# Reading a minibinder interface through its mutations

The target is a cyanophage outer membrane protein-like beta-barrel domain-containing protein.

Target sequence: MLRTIYAAAAFAIIGAPASFAGPYINAETNANWADKKYTNATTDVHVGYAGTNDTGKLSYYVQGGPAFVAVKDADTETRISGKAGASVALSEATDVYGEVSFLTGEEKEDFATGGKLGIKYNF

Starting binder: QFLFELVIVEDIIDANGDDANRLTVILFLGDEVLRVTYDKDDLDAEDVRRALANFVGDRGLIEVEIDDNGNLFIRVTIPLPQ

A model of the two together, with the target as the first chain:
Amino acid sequence: MLRTIYAAAAFAIIGAPASFAGPYINAETNANWADKKYTNATTDVHVGYAGTNDTGKLSYYVQGGPAFVAVKDADTETRISGKAGASVALSEATDVYGEVSFLTGEEKEDFATGGKLGIKYNF
Amino acid sequence: QFLFELVIVEDIIDANGDDANRLTVILFLGDEVLRVTYDKDDLDAEDVRRALANFVGDRGLIEVEIDDNGNLFIRVTIPLPQ
């Protein structure tokens, strides 16, 4: 089961009708701990573009740029990452969204992909 | 000239020389800078989101999540002029 929490709903607001369509920049960090000890963080700095269809019920975005991967006790590595996603308003109270993403590897030329699928409820 | 950087700093040693259990979030936006420090045991996504949102205002959107394992996600999005 997937659940969209408040912070993920703020991402959908980037595509909101007021002024969402068009170019943007963002910075996103994911910092991770194991047993209360910091292990790694990835910070993505992206340029992107967002838009909607004619009715505004479909929102979409694409973005990409450098990703700075910091692992505890190691030098920070610079990689390339990107994502693309869409959200469909099923009703005034319910959106369904999806996202695909990638992150390049620098050493073994690894290539990581990811995806999200979720439902946002607006009370 | 436009500066946009988001930095997370961890493992600050406290005044007694003990391992600090703190996290500092730093956001550079133009010529402004926000620095906020949190105790990781009391880290709450809404507190972080509110601080960033108050700083950024209507210039952009802030998303913050902390999952069940305590992992932290922060995203700052600034629309650009068309």

None of these binders has been made or tested in a laboratory, so every structure and outcome is a prediction.

## Step 1: Leu61Thr

Q: What happens when Leu61, on binder strand 4, becomes a smaller, polar threonine?

A: The mutation is predicted to stabilize the complex, and the variant becomes the working design. Neither residue keeps contact with the target, so the effect is probably indirect. Binder Val76 and Thr77 gain hydrogen bonds to target Asn26, replacing a packing contact in Thr77's case, while binder Glu10 loses its hydrogen bond to target Trp33.

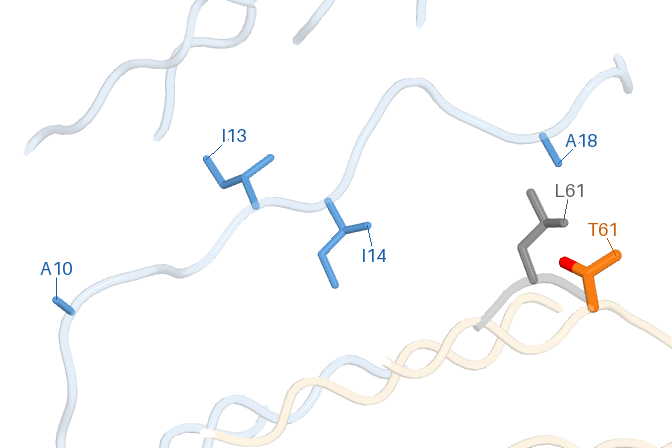
Leu61Thr, with the old side chain gray, the new one orange, and target Ala10, Ile13, Ile14 and Ala18 blue. These views use one predicted model apiece and draw its polar contacts as dashes; some don't hold up in repeat predictions, and the text doesn't count them.

## Step 2: Ile74Arg

Q: How does arginine fare in place of Ile74, on binder strand 5?

A: It underperforms severely in silico and is dropped. Ile74 pairs its backbone with target Thr29, whereas the variant has no reliable bound structure. A long, charged side chain may be hard to accommodate where the two proteins' strands join.

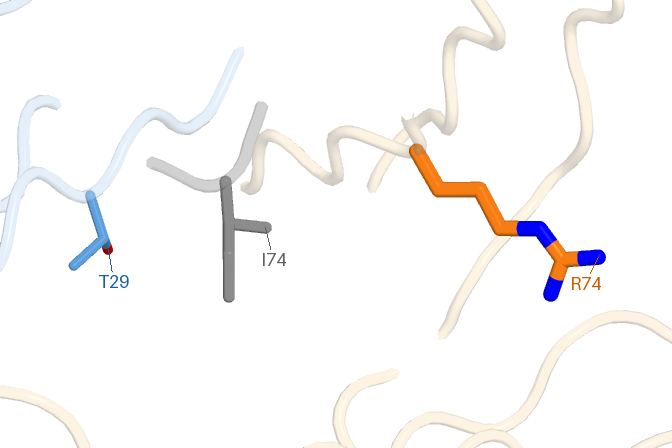
Ile74Arg overlaid on the earlier design's pose, beside target Thr29.

## Step 3: Thr77Ala

Q: Farther along strand 5, what comes of changing Thr77 to alanine?

A: The change is predicted to destabilize the complex, so threonine stays. Thr77 rests against target Phe20 and Tyr24 and hydrogen-bonds to Asn26. Alanine, smaller and without a hydroxyl, keeps only the Phe20 contact, and binder Val76 loses its backbone bond to Asn26 too. Threonine seems to suit a site with both aromatic and polar neighbors.

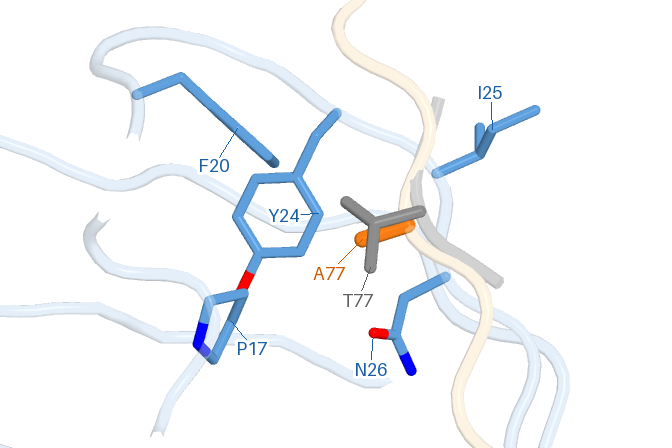
Thr77Ala among target Pro17, Phe20, Tyr24, Ile25 and Asn26.

## Step 4: Ala15Asp + Ile74Val

Q: What if binder loop residue Ala15 becomes aspartate while Ile74 becomes valine?

A: The pair underperforms in silico and is set aside. Position 15 has no lasting target contact in either form. Val74 keeps the backbone bond with target Thr29 and even packs against that residue, so the contacts do not explain the decline.

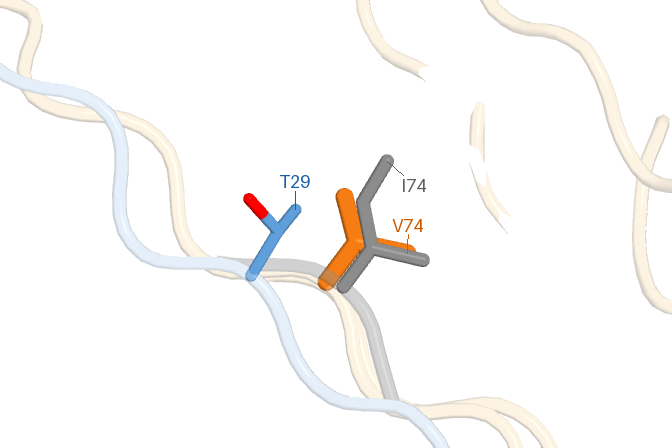
Ile74Val beside target Thr29.

## Step 5: Val9Trp + Ile78Asn

Q: How does the binder respond to tryptophan at position 9 on strand 1 and asparagine at position 78 on strand 5?

A: Together they are predicted to destabilize the complex greatly, and neither is kept. Val9 has no consistent target partner, while Ile78 both pairs backbones with target Ile25 and packs against it. No dependable pose emerges for the variant. A polar amide may suit that hydrophobic site poorly, though the bulky tryptophan could also be responsible.

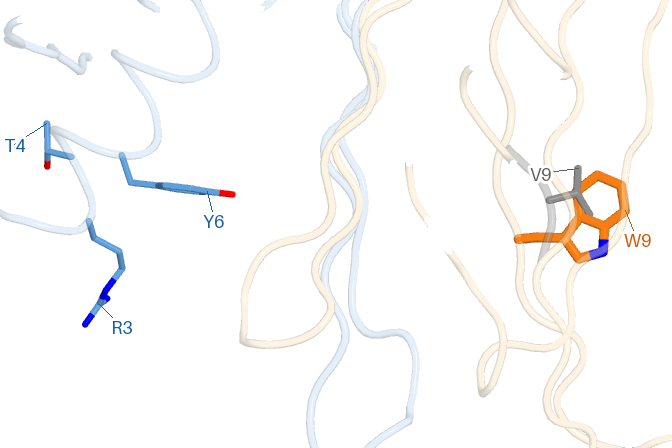
Val9Trp with target Arg3, Thr4 and Tyr6.

## Step 6: Asn71Ile

Q: What does a hydrophobic isoleucine do in place of Asn71, early in strand 5?

A: It underperforms the working design in silico, so asparagine remains. Asn71 lies against target Asn32 and hydrogen-bonds to the backbone of Trp33. Isoleucine touches target Asn30 and Asn32, but its side chain cannot form that bond, a plausible cost. The binder also shifts: its Glu5 and Val7 reach the target's Ala27 to Thr29 stretch, and its Phe4 leaves target Ile25.

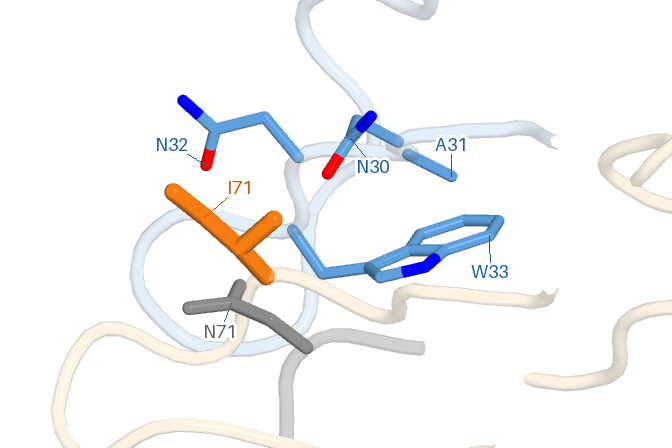
Asn71Ile alongside target Asn30, Ala31, Asn32 and Trp33.

## Step 7: Ile12Val

Q: What is the effect of shortening Ile12, on binder strand 1, to valine?

A: Predicted stability is essentially unchanged, and the working design keeps isoleucine. Both residues are branched and hydrophobic, and neither steadily engages the target, which fits a neutral result.

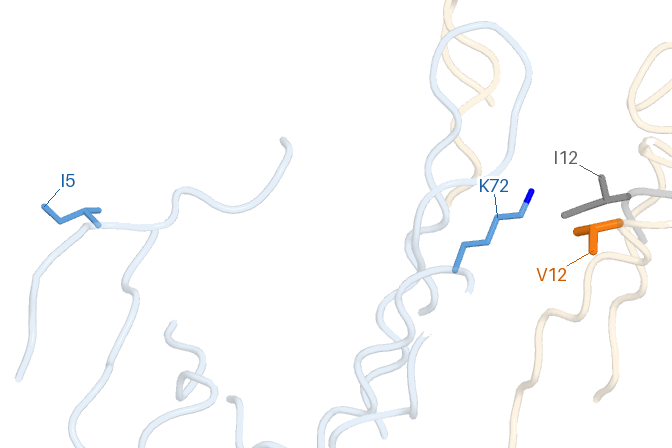
Ile12Val with target Ile5 and Lys72.

## Step 8: Ile12Asp + Ile74Val

Q: What if binder Ile12 becomes aspartate instead, together with valine at 74?

A: This combination is predicted to destabilize the complex and is not adopted. Asp12 finds no regular partner, Val74 retains the backbone bond with target Thr29, and binder Glu10 gains a hydrogen bond and packing with target Trp33. None of this accounts for the loss. Ile74Val is shared with step 4, which makes it a suspect, but neither step isolates it.

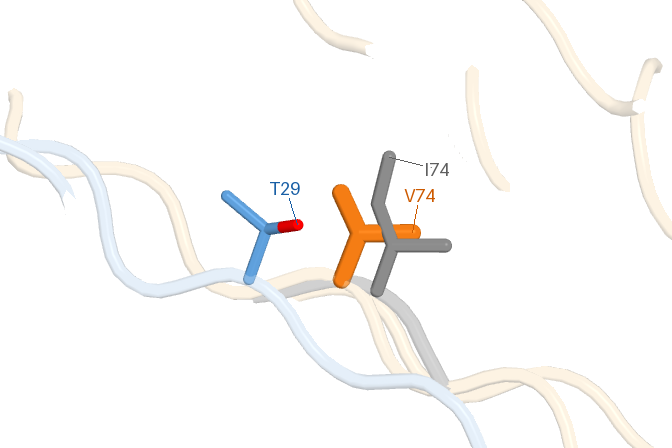
Ile74Val next to target Thr29.

## Step 9: Ile78Leu

Q: How does Ile78 on strand 5 compare with its isomer, leucine?

A: Leucine underperforms in silico, and isoleucine stays. Both pair with and pack against target Ile25. Nearby, however, binder Val76 and Thr77 lose their hydrogen bonds to target Asn26, although binder Arg75 gains one to the backbone of target Gly15. Isoleucine branches close to the backbone, a shape that favors strands and may hold this segment in better alignment.

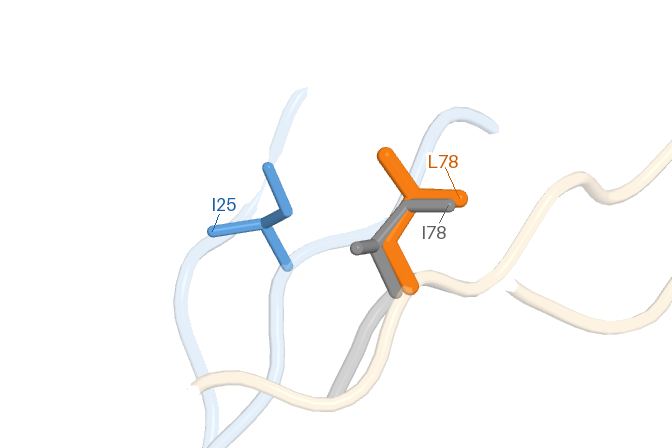
Ile78Leu beside target Ile25.

## Step 10: Ile74Lys

Q: What does a flexible lysine do at binder position 74?

A: It is predicted to destabilize the complex sharply and is discarded. Where isoleucine supports backbone pairing with target Thr29, lysine leaves the binder's placement uncertain. Taken with the arginine result, this suggests that the site tolerates long, positively charged side chains poorly.

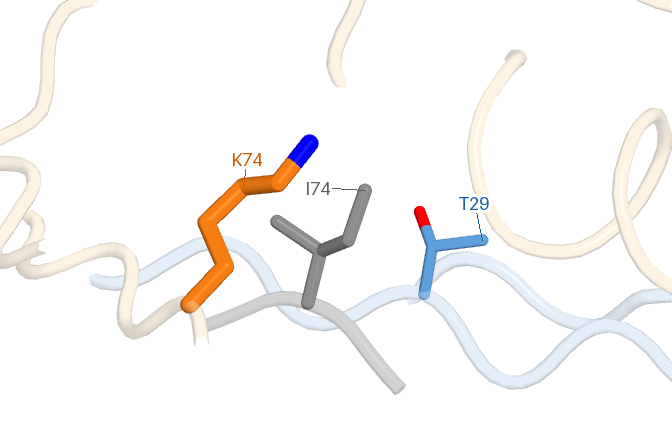
Ile74Lys overlaid on the earlier design's pose, near target Thr29.

## Step 11: Glu10Gly + Glu63Asp

Q: What follows when two binder glutamates shrink, Glu10 on strand 1 to glycine and Glu63 on strand 4 to aspartate?

A: The pair outperforms in silico, and both mutations enter the working design. Gly10 gives up most of the glutamate's contact with target Tyr38, while Asp63 settles against target Ile14, which Glu63 only grazes. Binder Ile74 also gains packing with target Thr29, and binder Arg75 bonds to the backbone of target Gly15. A closer fit along strand 5 may be the benefit, but neither mutation can be credited alone.

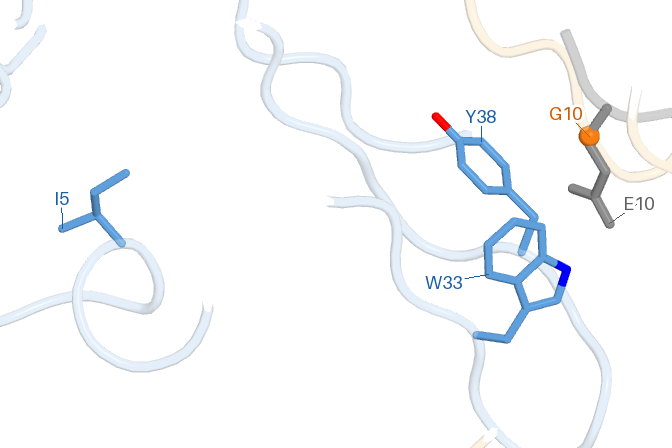
Glu10Gly with target Ile5, Trp33 and Tyr38.

## Step 12: Asn69Gln

Q: What happens when binder loop residue Asn69 lengthens to glutamine?

A: The variant performs about equally in silico and is not carried forward. Either amide only brushes target Trp33. Binder Phe2, Leu6 and Asp67 lose contact with target Ile25, Thr29 and Phe11, respectively, which suggests that these contacts contribute little.

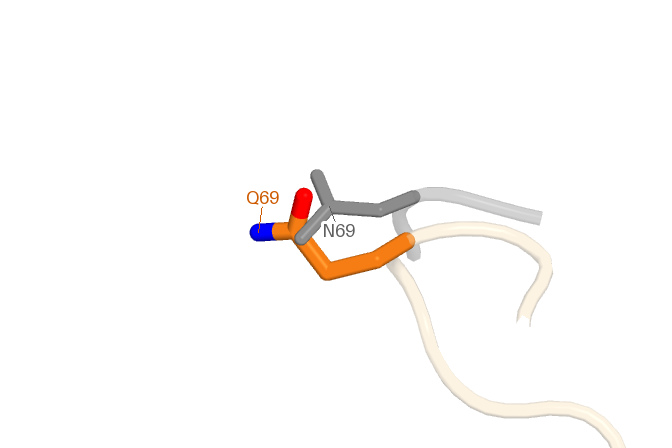
Asn69Gln, with no target residue near enough to draw.

## Step 13: Leu80Lys

Q: How does lysine fare in place of Leu80, in the loop after strand 5?

A: The mutation is predicted to destabilize the complex, so leucine is retained. Leu80 pairs its backbone with target Pro23 and nestles against Pro23, Tyr24 and Ile25. Lysine keeps only the Pro23 interactions, and other contacts go too, including binder Ile74's packing with target Thr29. This largely nonpolar patch appears to prefer a hydrophobic partner.

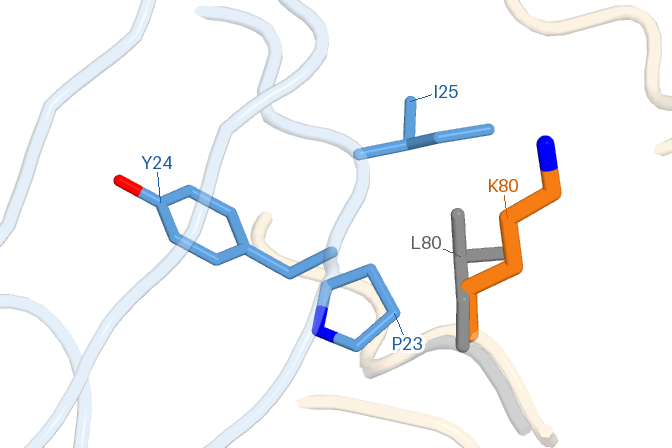
Leu80Lys beside target Pro23, Tyr24 and Ile25.

## Step 14: Leu6Glu + Asp63Ile

Q: What if Leu6 on binder strand 1 becomes glutamate while Asp63 on strand 4 becomes isoleucine?

A: The pair is predicted to stabilize the complex and joins the working design. Leu6 contacts target Ala27 and Thr29, and Asp63 contacts target Ile14, yet neither replacement has a steady partner. The pose shifts, with binder Phe2 and Phe4 leaving target Ile25, and Phe4 leaving Asn26 as well. These losses do not explain the improvement, and each mutation's share is unknown.

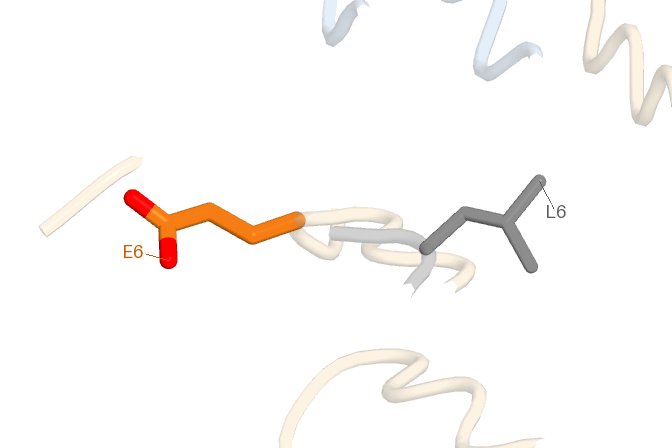
Leu6Glu with the old binder overlaid on the new pose and no target residue near enough to draw.

## Step 15: Asp19Asn + Leu72Arg

Q: What comes of changing Asp19 on binder strand 2 to asparagine and Leu72 on strand 5 to arginine?

A: The variant underperforms by a wide margin in silico and is dropped. Beforehand, Asp19 has no persistent target contact and Leu72 pairs backbones with target Ala31. Afterward, the binder cannot be placed with confidence. Because strand side chains alternate, position 72 should share a face with 74, so arginine is the likelier cause, though it is not tried alone.

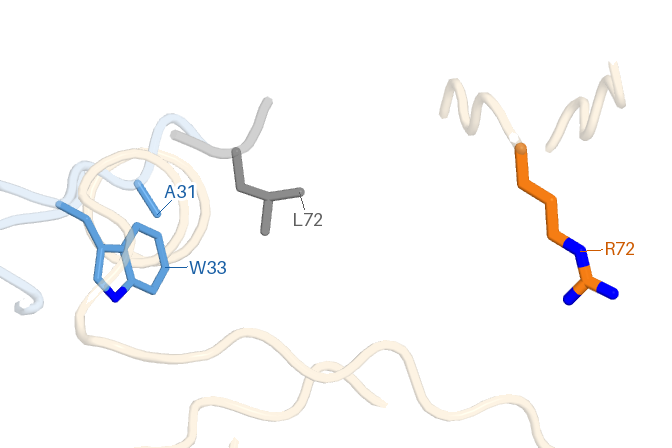
Leu72Arg overlaid on the earlier design's pose, with target Ala31 and Trp33.

## Step 16: Asn21Glu

Q: What does a longer, negatively charged glutamate do in place of Asn21, on binder strand 2?

A: It outperforms in silico and becomes part of the working design. Asn21 hydrogen-bonds to the backbone of target Lys36, whereas Glu21 hydrogen-bonds to target Trp33 and lies against it. Glutamate plausibly suits tryptophan because its carboxylate can accept a bond from the ring NH while its carbon chain touches the ring. The pose also shifts, bringing binder Leu3 onto target Ile25 and Ala27, and binder Phe4 onto target Val45.

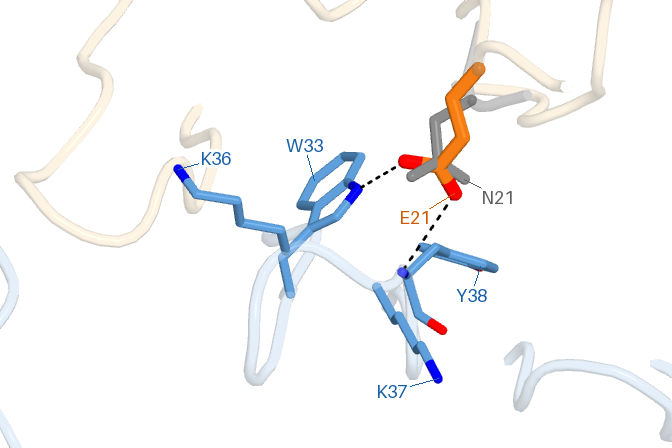
Asn21Glu with target Trp33, Lys36, Lys37 and Tyr38.

## Step 17: Glu65Val + Leu72Val

Q: How does the binder fare with valine replacing both Glu65 on strand 4 and Leu72 on strand 5?

A: The pair is predicted to destabilize the complex strongly, and the working design stands. Glu65 only skims target Ala12 and Ile14, and Val65 holds no contact. Val72 keeps the backbone bond with target Ala31, but the binder adopts a different pose. The local contacts do not explain so large a loss, and either mutation could be responsible.

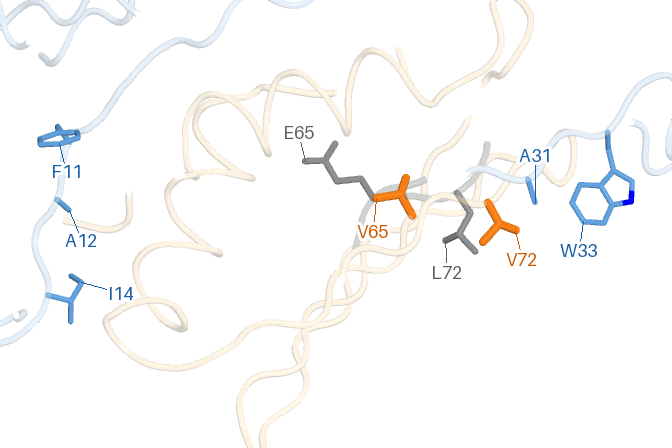
Glu65Val + Leu72Val with target Phe11, Ala12, Ile14, Ala31 and Trp33.

## What this target wants from a binder

The best design in the series comes from step 16 and far outperforms the start in silico. It carries Leu6Glu + Glu10Gly + Asn21Glu + Leu61Thr + Glu63Ile, and its interface is predicted with confidence.

Final binder: QFLFEEVIVGDIIDANGDDAERLTVILFLGDEVLRVTYDKDDLDAEDVRRALANFVGDRGTIIVEIDDNGNLFIRVTIPLPQ

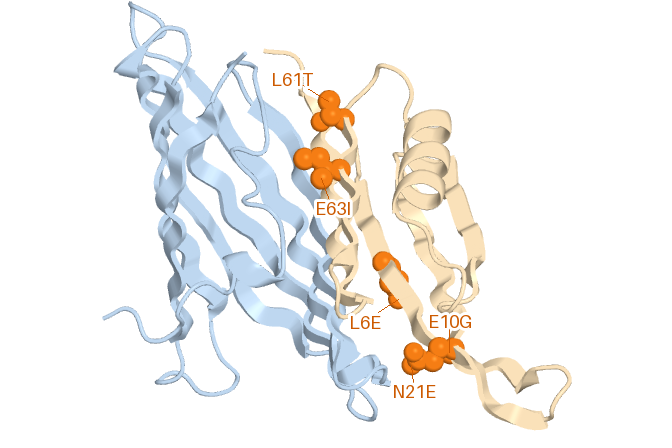
The whole final complex, with the target pale blue, the binder pale orange, and side chains that differ from the start as orange spheres.

Above all, the predictions favor a binder strand that extends the target's sheet. Binder Leu72, Ile74, Val76, Ile78 and Leu80 pair backbones with target Ala31, Thr29, Ala27, Ile25 and Pro23, respectively. Hydrophobic side chains are preferred along this row, and shape matters too, since even leucine underperforms isoleucine at 78.

The alternating positions meet more varied chemistry. The predictions favor side chains that can hydrogen-bond at binder Asn71 and Thr77, which reach the target's Trp33 backbone and Asn26. Binder Phe73 lies against target Ile14, Glu28 and Asn30, and binder Arg75 forms a salt bridge with Glu28, although no step varies either one.

Around that strand, the favored design sets Glu21 against target Trp33, supported by binder Val9, Leu23 and Lys40. Binder Leu3 covers target Ile25 to Ala27, and binder Phe4 meets the hydrophobic target residues Val45 and Phe68.

The predictions argue against positive charge at binder positions 74 and 80, and probably 72, and against removing the polar groups at 71 and 77. Asparagine at 78 and valine at 72 or 74 are also suspect, though seen only in pairs. Every improvement comes from mutations outside the pairing strand, so the computed results favor preserving it and adjusting the strands around it.